Recognition of ribosomal silencing factor RsfS by a nanobody

The target is ribosomal silencing factor RsfS: MNLKQQLAAVTDIIEELKGEDIVTLKVLDQSADIEAIVIATGRSTQHTRGIANNVKIEAKRLGMKVVGIEGTETGHWILVDLAEVVVHVMSAKTREFYKLEKLWTGADEAEDSAPIKDNNA

The starting nanobody, numbered sequentially along its chain: QVQLVESGGGLVQAGGSLRLSCAASGRKGPFRTMGWYRQAPGKQRELVAAINLLGNANYGDFVKGRFTISRGNAKNTVYLQMNSLSVEDTAVYYCAASDRLLTPDTSRRPENWDYWGQGTQVTVSS

A model of the two together, with the target as the first chain:
Amino acid sequence: MNLKQQLAAVTDIIEELKGEDIVTLKVLDQSADIEAIVIATGRSTQHTRGIANNVKIEAKRLGMKVVGIEGTETGHWILVDLAEVVVHVMSAKTREFYKLEKLWTGADEAEDSAPIKDNNA
Amino acid sequence: QVQLVESGGGLVQAGGSLRLSCAASGRKGPFRTMGWYRQAPGKQRELVAAINLLGNANYGDFVKGRFTISRGNAKNTVYLQMNSLSVEDTAVYYCAASDRLLTPDTSRRPENWDYWGQGTQVTVSS
Repeated sequence: MNLKQQLAAVTDIIEELKGEDIVTLKVLDQSADIEAIVIATGRSTQHTRGIANNVKIEAKRLGMKVVGIEGTETGHWILVDLAEVVVHVMSAKTREFYKLEKLWTGADEAEDSAPIKDNNA
Repeated sequence: QVQLVESGGGLVQAGGSLRLSCAASGRKGPFRTMGWYRQAPGKQRELVAAINLLGNANYGDFVKGRFTISRGNAKNTVYLQMNSLSVEDTAVYYCAASDRLLTPDTSRRPENWDYWGQGTQVTVSS
């Protein structure tokens, strides 16, 4: 399964479960084995867990590598590590507080890579 | 065999600065998360800072903007710039690494870290 197929599969799962504000960012740092980041918002900790658990389950069923899942106990920020793709499922409050899109889009190219958010469609 | 080696600790006057370094050996690829913990006498080990392979950094509440974590270009070296030090910052500082990408919450649990350095003493005099 190539990167485009992985991203499409992950995005479809999140949309089916009514995840909100889905953002995909490409990782430019070629020394890392992570190719892309997907960020989505859940309405509650139960919703974030539901989205994240289903991403993990369906990714495994489709033959993607599942390195792990982190943060299910609190449910405010859940990270599903699919090796080439990392999925962040976050509450709106936590997502706004950490502003992950700005960290990855606002960094200069001077240090370790940050993902660059695509502007506009 | 993975080995984490800290350097840059020592004695500094209150208000001063130190820069800690940690280099990893015995592993070919980068760790997915690296960080710093500290332990003062009579206290439990607590998170100072963590940074994952994606560049996400988070800090212990006591840091209050005074410290900055960063990774080197090879990503198996981690640094901690410590400014505006006070006597309460006196502790042994430990480098740590994990094979997993940790979130701010999961990075606060020592059991989620796979490798530990021997520590470097930081002593802040008044």

All structures and outcomes described here are computed predictions, plausible but not verified by measurement.

Step 1. Computed for L54→W, in the binder's CDR2: weaker binding to the target. The leucine rests against target I34, I37 and W104 and makes a backbone hydrogen bond to W104. Tryptophan is also hydrophobic, but its broad, rigid ring may be too much for this site. The variant cannot be placed reliably on the target, so crowding is only an inference. The starting design remains the template, meaning the best design so far, on which each replacement is made and against which it is judged.

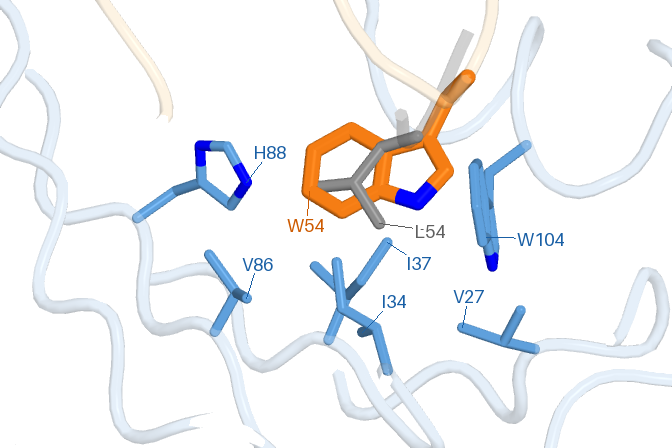
L54→W near target I34, I37 and W104, with the old side chain gray, the new one orange and target residues blue. In every panel, a dashed line is a polar contact in that particular model; the description keeps to bonds found in a majority of the models.

Step 2. For L101→Y, in CDR3, the predicted binding outlook is negative. Binder L101 lies on an aliphatic patch formed by target I34, in a loop, and the strand residues L79 and V86. No dependable complex emerges with tyrosine. Its ring and polar hydroxyl probably match this greasy surface less well, and leucine stays.

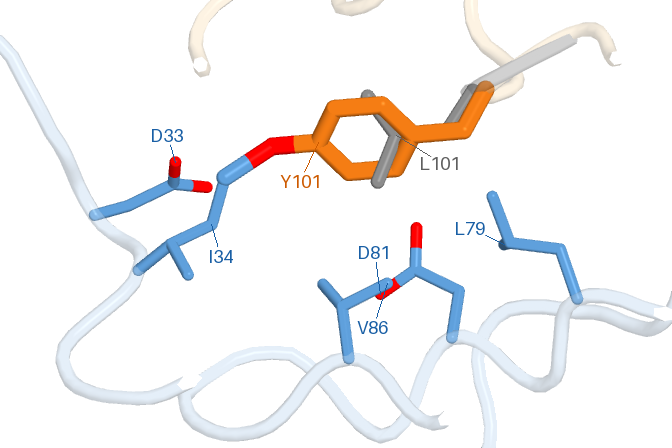
L101→Y beside target I34, L79 and V86.

Step 3. What L54→F in CDR2 is expected to do is reduce binding sharply. Leucine's fit against target I34, I37 and W104 gives way to an uncertain binding geometry. Phenylalanine has no polar group, so its failure alongside tryptophan suggests that shape matters here as well as hydrophobicity. The template keeps L54.

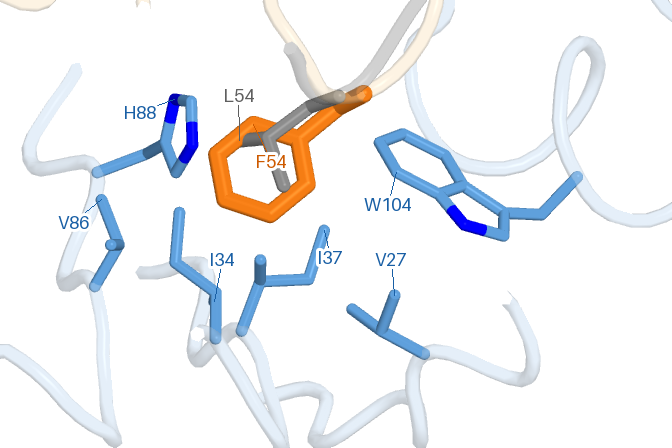
L54→F among target I34, I37, V86 and W104.

Step 4. The predicted effect on affinity of T106→M, in CDR3, is strongly detrimental. Threonine sits against E70 on a target strand, where a short, partly polar side chain is a reasonable neighbour for a carboxylate. Methionine is longer and lacks both the hydroxyl and the branch next to the backbone. Any of these differences could matter, since the variant has no well-defined placement. It is dropped.

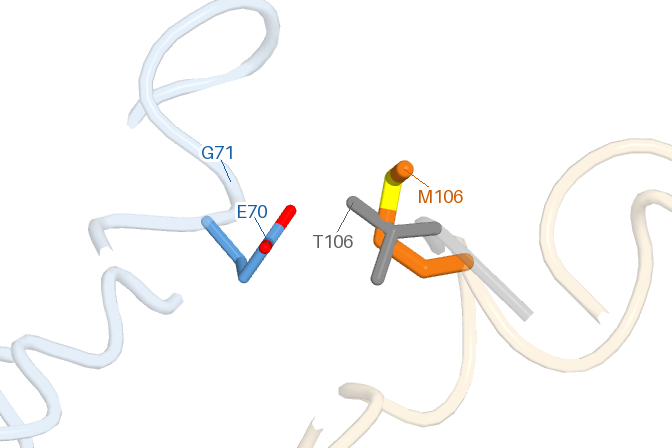
T106→M next to target E70 and G71.

Step 5. T103→K, in CDR3, has a large loss as its modelled consequence for complex formation. The threonine nestles against target E70, W77 and L79, all on strands. Lysine could in principle pair with E70, but no trustworthy arrangement of the complex is found. A long, charged side chain probably fits poorly beside W77 and L79, even with an acid nearby. T103 is retained.

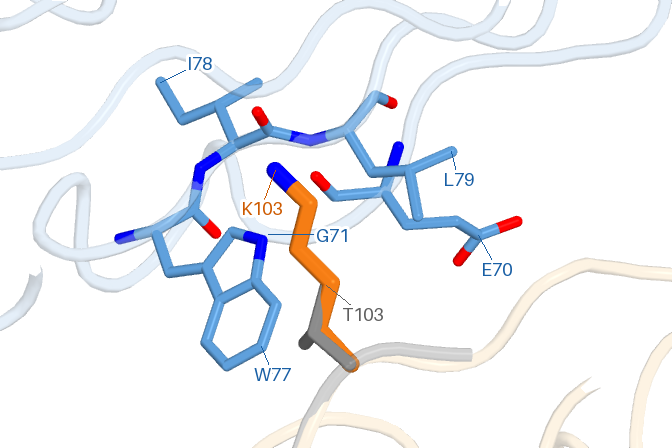
T103→K, laid onto the template's pose, with target E70, W77 and L79.

Step 6. Once R109→P is introduced into CDR3, the binder is predicted to hold the target far more loosely. Arginine forms a salt bridge with E73 in a target loop. Proline cannot supply that charge and also restricts the backbone, which may distort CDR3. The variant's position is too uncertain to separate these explanations, and the template is unchanged.

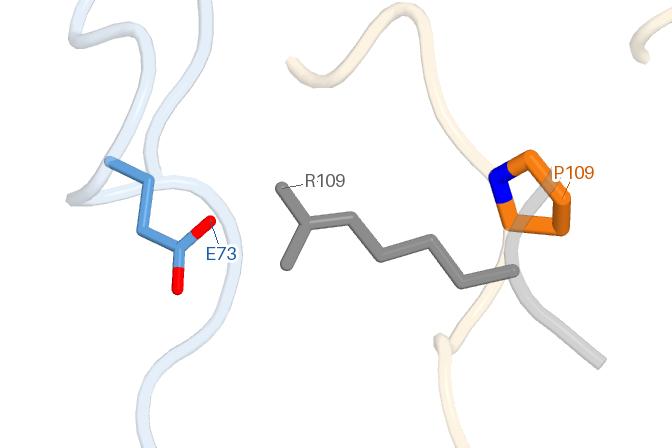
R109→P, superimposed on the template's pose, with target E73.

Step 7. Computed for N56→I, in CDR2: tighter binding to the target. Asparagine leans on target W104, whereas isoleucine reaches W77 on a strand and L100 on a helix. These neighbours are largely nonpolar, so the gain plausibly comes from covering them with hydrocarbon in place of an amide that prefers water. The N56→I variant becomes the template.

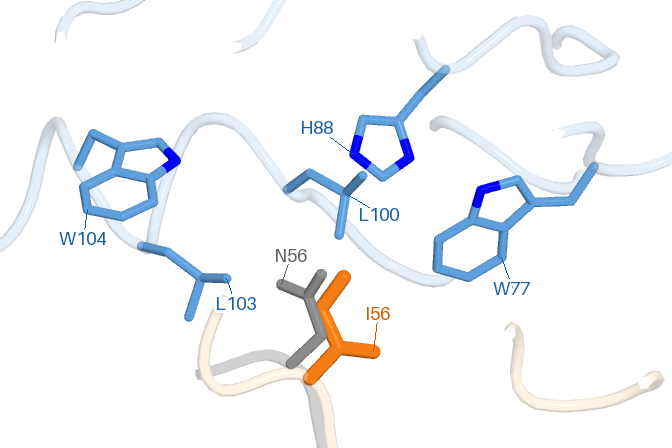
N56→I with target W77, L100 and W104.

Step 8. The binding outlook for K28→T, in CDR1, is predicted to be about neutral. Neither lysine nor threonine keeps a stable contact with the target, which is consistent with the loss of charge and length making little difference. The replacement is not carried forward.

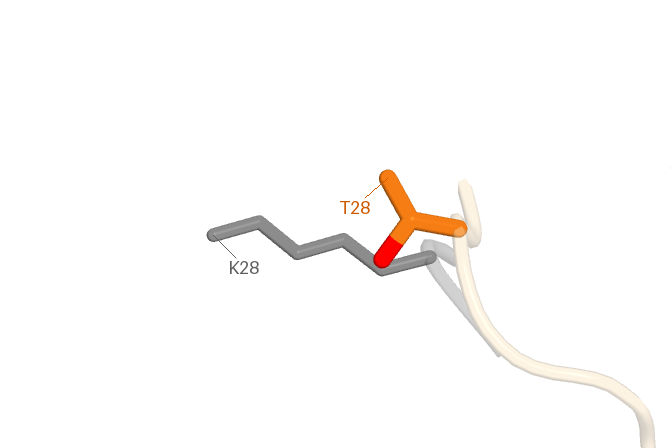
K28→T, with no target residue close enough to be drawn.

Step 9. In essence, R32→N in CDR1 greatly reduces modelled binding. In the template, arginine makes a salt bridge with target D81 and a hydrogen bond to the backbone of target A83. Asparagine, shorter and neutral, holds on to nothing. The binder also shifts, and its L101 loses touch with target I34. The arginine's reach and charge therefore seem to help position the neighbouring hydrophobic contacts, and R32 stays.

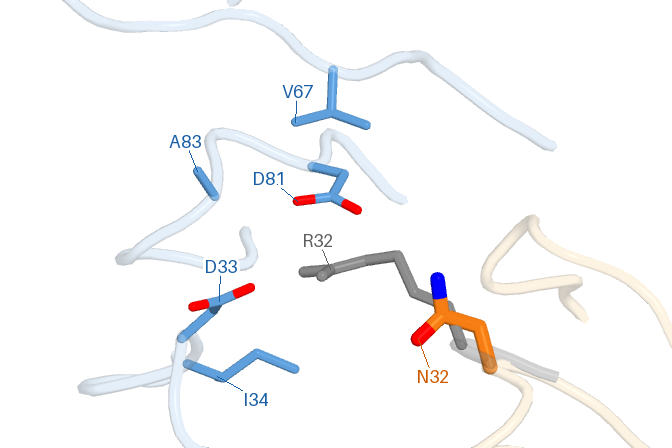
R32→N near target D33, I34, D81 and A83.

Step 10. The expected effect on affinity of D105→E, in CDR3, is beneficial. The aspartate, hydrogen-bonded to target T74 in the starting design, only grazes that loop residue in the current template. Glutamate both hydrogen-bonds to T74 and lies against it. Because the charge is unchanged, the reach of the extra methylene is the likely advantage. The template now carries N56→I/D105→E.

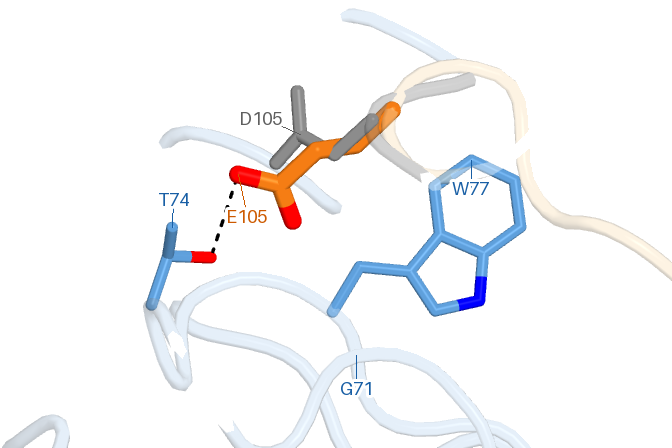
D105→E beside target G71, T74 and W77.

Step 11. R108→G, in CDR3, makes no appreciable difference to predicted complex formation. Neither residue engages the target in a lasting way. Unlike the adjacent binder R109, this arginine has no steady acidic partner, which may be why its whole side chain is dispensable. With nothing gained, the template keeps R108.

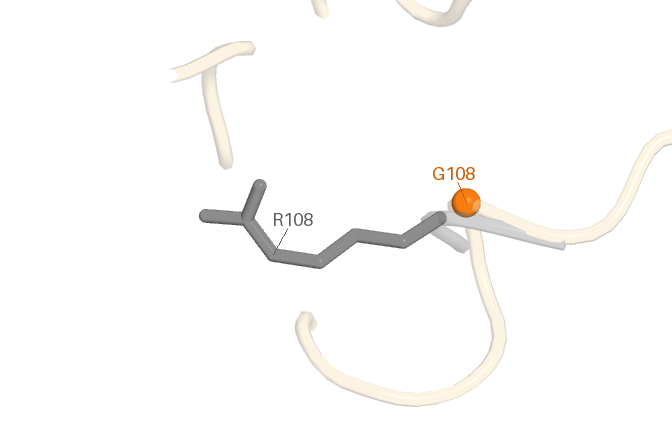
R108→G, with no target residue within drawing distance.

Step 12. With P104→V in CDR3, the binder is expected to bind much more loosely. Valine touches the same target rings as proline, W77 and Y98, so the local contacts do not explain the loss. Elsewhere, binder L54 parts from target V86. One possibility is that proline's constrained backbone holds CDR3 in a shape on which the wider interface depends. P104 is kept.

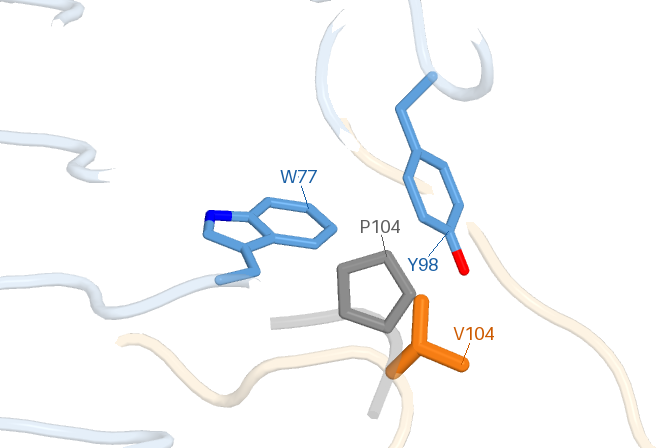
P104→V against target W77 and Y98.

Step 13. Computed for I56→T, in CDR2: weaker binding to the target. Isoleucine is well seated on target W77 and L100, while threonine merely brushes target L100 and L103. Both side chains branch next to the backbone, but threonine is smaller and polar. Together with the asparagine of step 7, this suggests that the position rewards ample nonpolar surface. I56 remains in the template.

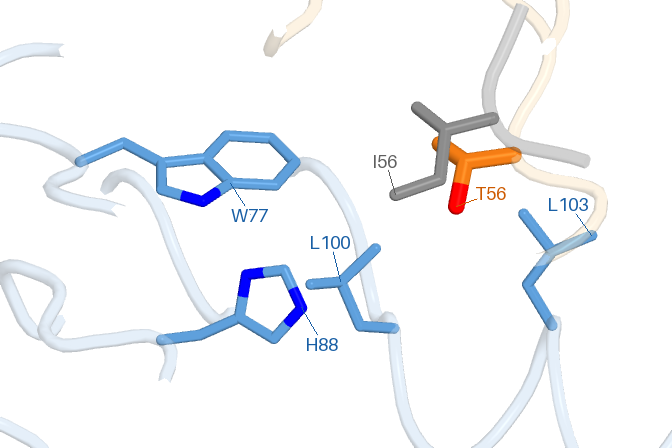
I56→T with target W77, L100 and L103.

Step 14. For L54→V, in CDR2, the modelled binding outlook is negative. In this template, leucine contacts target I34, I37, V86 and W104. Valine keeps the others but no longer reaches V86. It gains a backbone hydrogen bond to W104, and binder N73 gains a hydrogen bond to target D29, yet these evidently do not compensate. Valine appears too short where the aromatic residues appear too bulky, and leucine is retained.

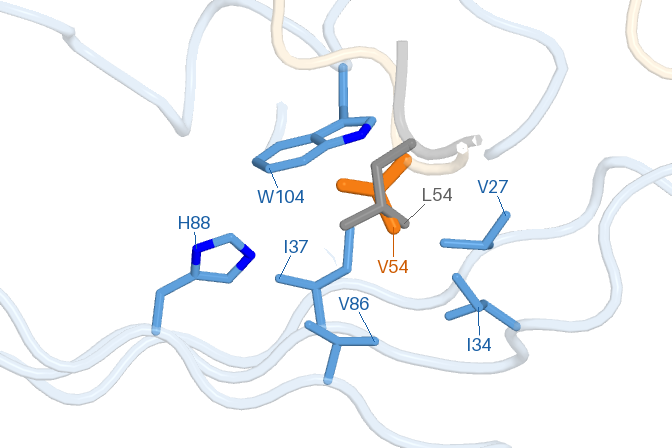
L54→V among target I34, I37, V86 and W104.

Step 15. What E105→F in CDR3 is predicted to do is reduce binding. Glutamate's hydrogen bond and close fit with target T74 are exchanged for contact between the phenyl ring and target W77 and Y98. Aromatic contacts are often favourable, but here they seem to be worth less than the polar interaction they displace. The template keeps E105.

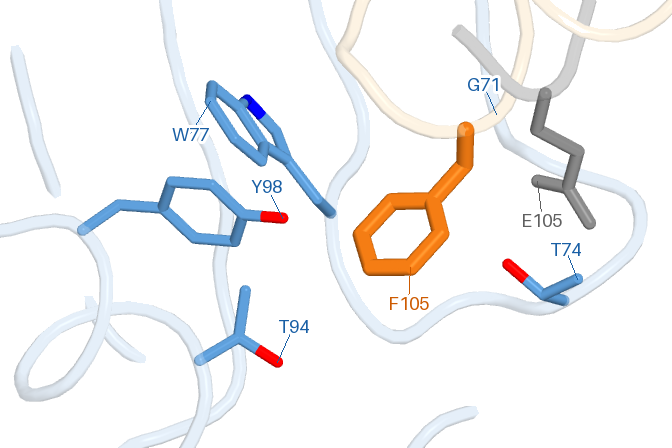
E105→F near target T74, W77 and Y98.

Step 16. The computed effect on affinity of L53→Y, in CDR2, is severely detrimental. Leucine lies against target A32 and I34, while tyrosine meets I34 and V86, and the binder moves on the target. Binder L54 loses target I34 and V86, and binder L101 loses target L79. The larger ring appears to intrude on surface already used by its neighbours, at a cost to their packing. L53 stays.

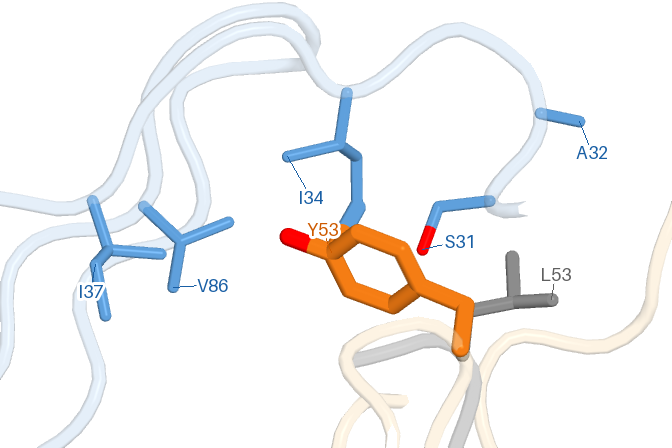
L53→Y beside target A32, I34 and V86.

Step 17. L54→F in CDR2, now made on the N56→I/D105→E template, brings a large predicted loss in complex formation. Unlike in step 3, the variant can be placed, and phenylalanine touches the same target residues as leucine: I34, I37, V86 and W104. The partners alone thus do not explain the result, but the binder shifts, suggesting that the ring is accommodated at the expense of the overall fit. Leucine is again kept.

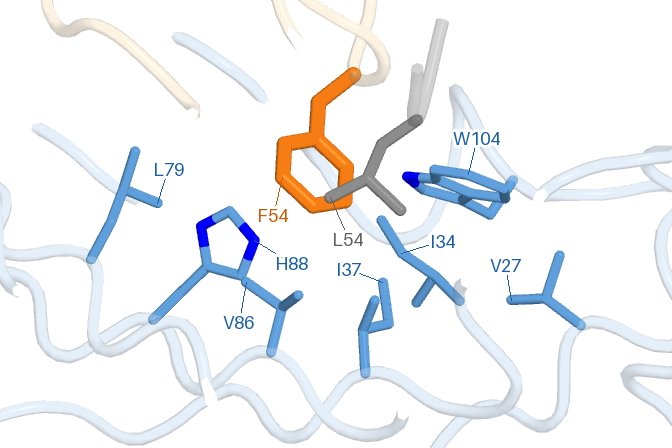
L54→F with target I34, I37, L79, V86 and W104.

Step 18. Once W113→Y is introduced into CDR3, the binder is predicted to hold the target more tightly. Neither aromatic residue makes a persistent contact with the target, so no direct interaction accounts for the gain. The binder does settle differently, and the smaller ring may act indirectly through the conformation of CDR3. The replacement joins the template.

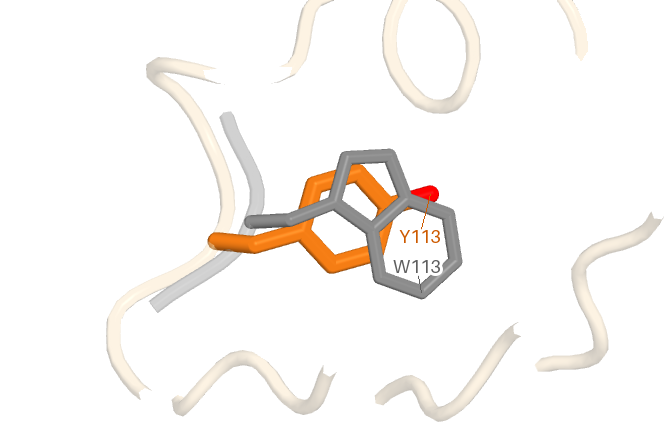
W113→Y, with no target residue near enough to appear.

The best design overall is N56→I/D105→E/W113→Y. Its interface is modelled with confidence, and its predicted binding is far better than that of the starting nanobody.

Its sequence is: QVQLVESGGGLVQAGGSLRLSCAASGRKGPFRTMGWYRQAPGKQRELVAAINLLGIANYGDFVKGRFTISRGNAKNTVYLQMNSLSVEDTAVYYCAASDRLLTPETSRRPENYDYWGQGTQVTVSS

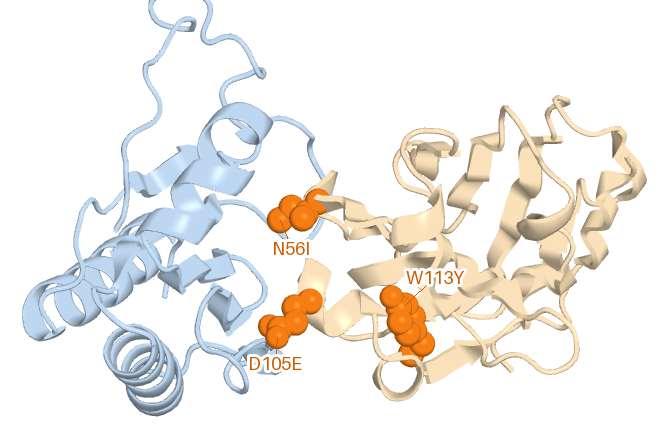
The whole final complex, with the target pale blue, the binder pale orange and the side chains of N56→I/D105→E/W113→Y as orange spheres.

Against RsfS, the predictions favour a binder that covers the nonpolar surface with medium-sized aliphatic side chains. Binder L53 rests on target I34, binder L54 on target I34, I37, V86 and W104, and binder L101 on target L79, D81 and V86. Leucine outperforms every alternative tried at these positions. At binder position 56, isoleucine serves target W77, L100 and W104 better than the polar residues tried. The compact T103 and the rigid P104 of CDR3 continue this surface across target L79, W77 and Y98.

Around that core, the predictions favour polar side chains long enough to meet their partners. Binder R32 pairs with target D33 and D81, binder R109 with target E73, and binder E105 with target T74. Binder R100, which no step alters, forms a salt bridge with target E70, where the small binder T106 also rests. Away from direct contact, tyrosine is preferred to tryptophan at binder position 113, while the replacements at 28 and 108 matter little.

The predictions disfavour aromatic rings at binder positions 53, 54, 101 and 105, shorter side chains at 54 and 56, lysine at 103, methionine at 106, and the loss of R32, P104 or R109. They reward a close match in size, reach and polarity more consistently than added bulk.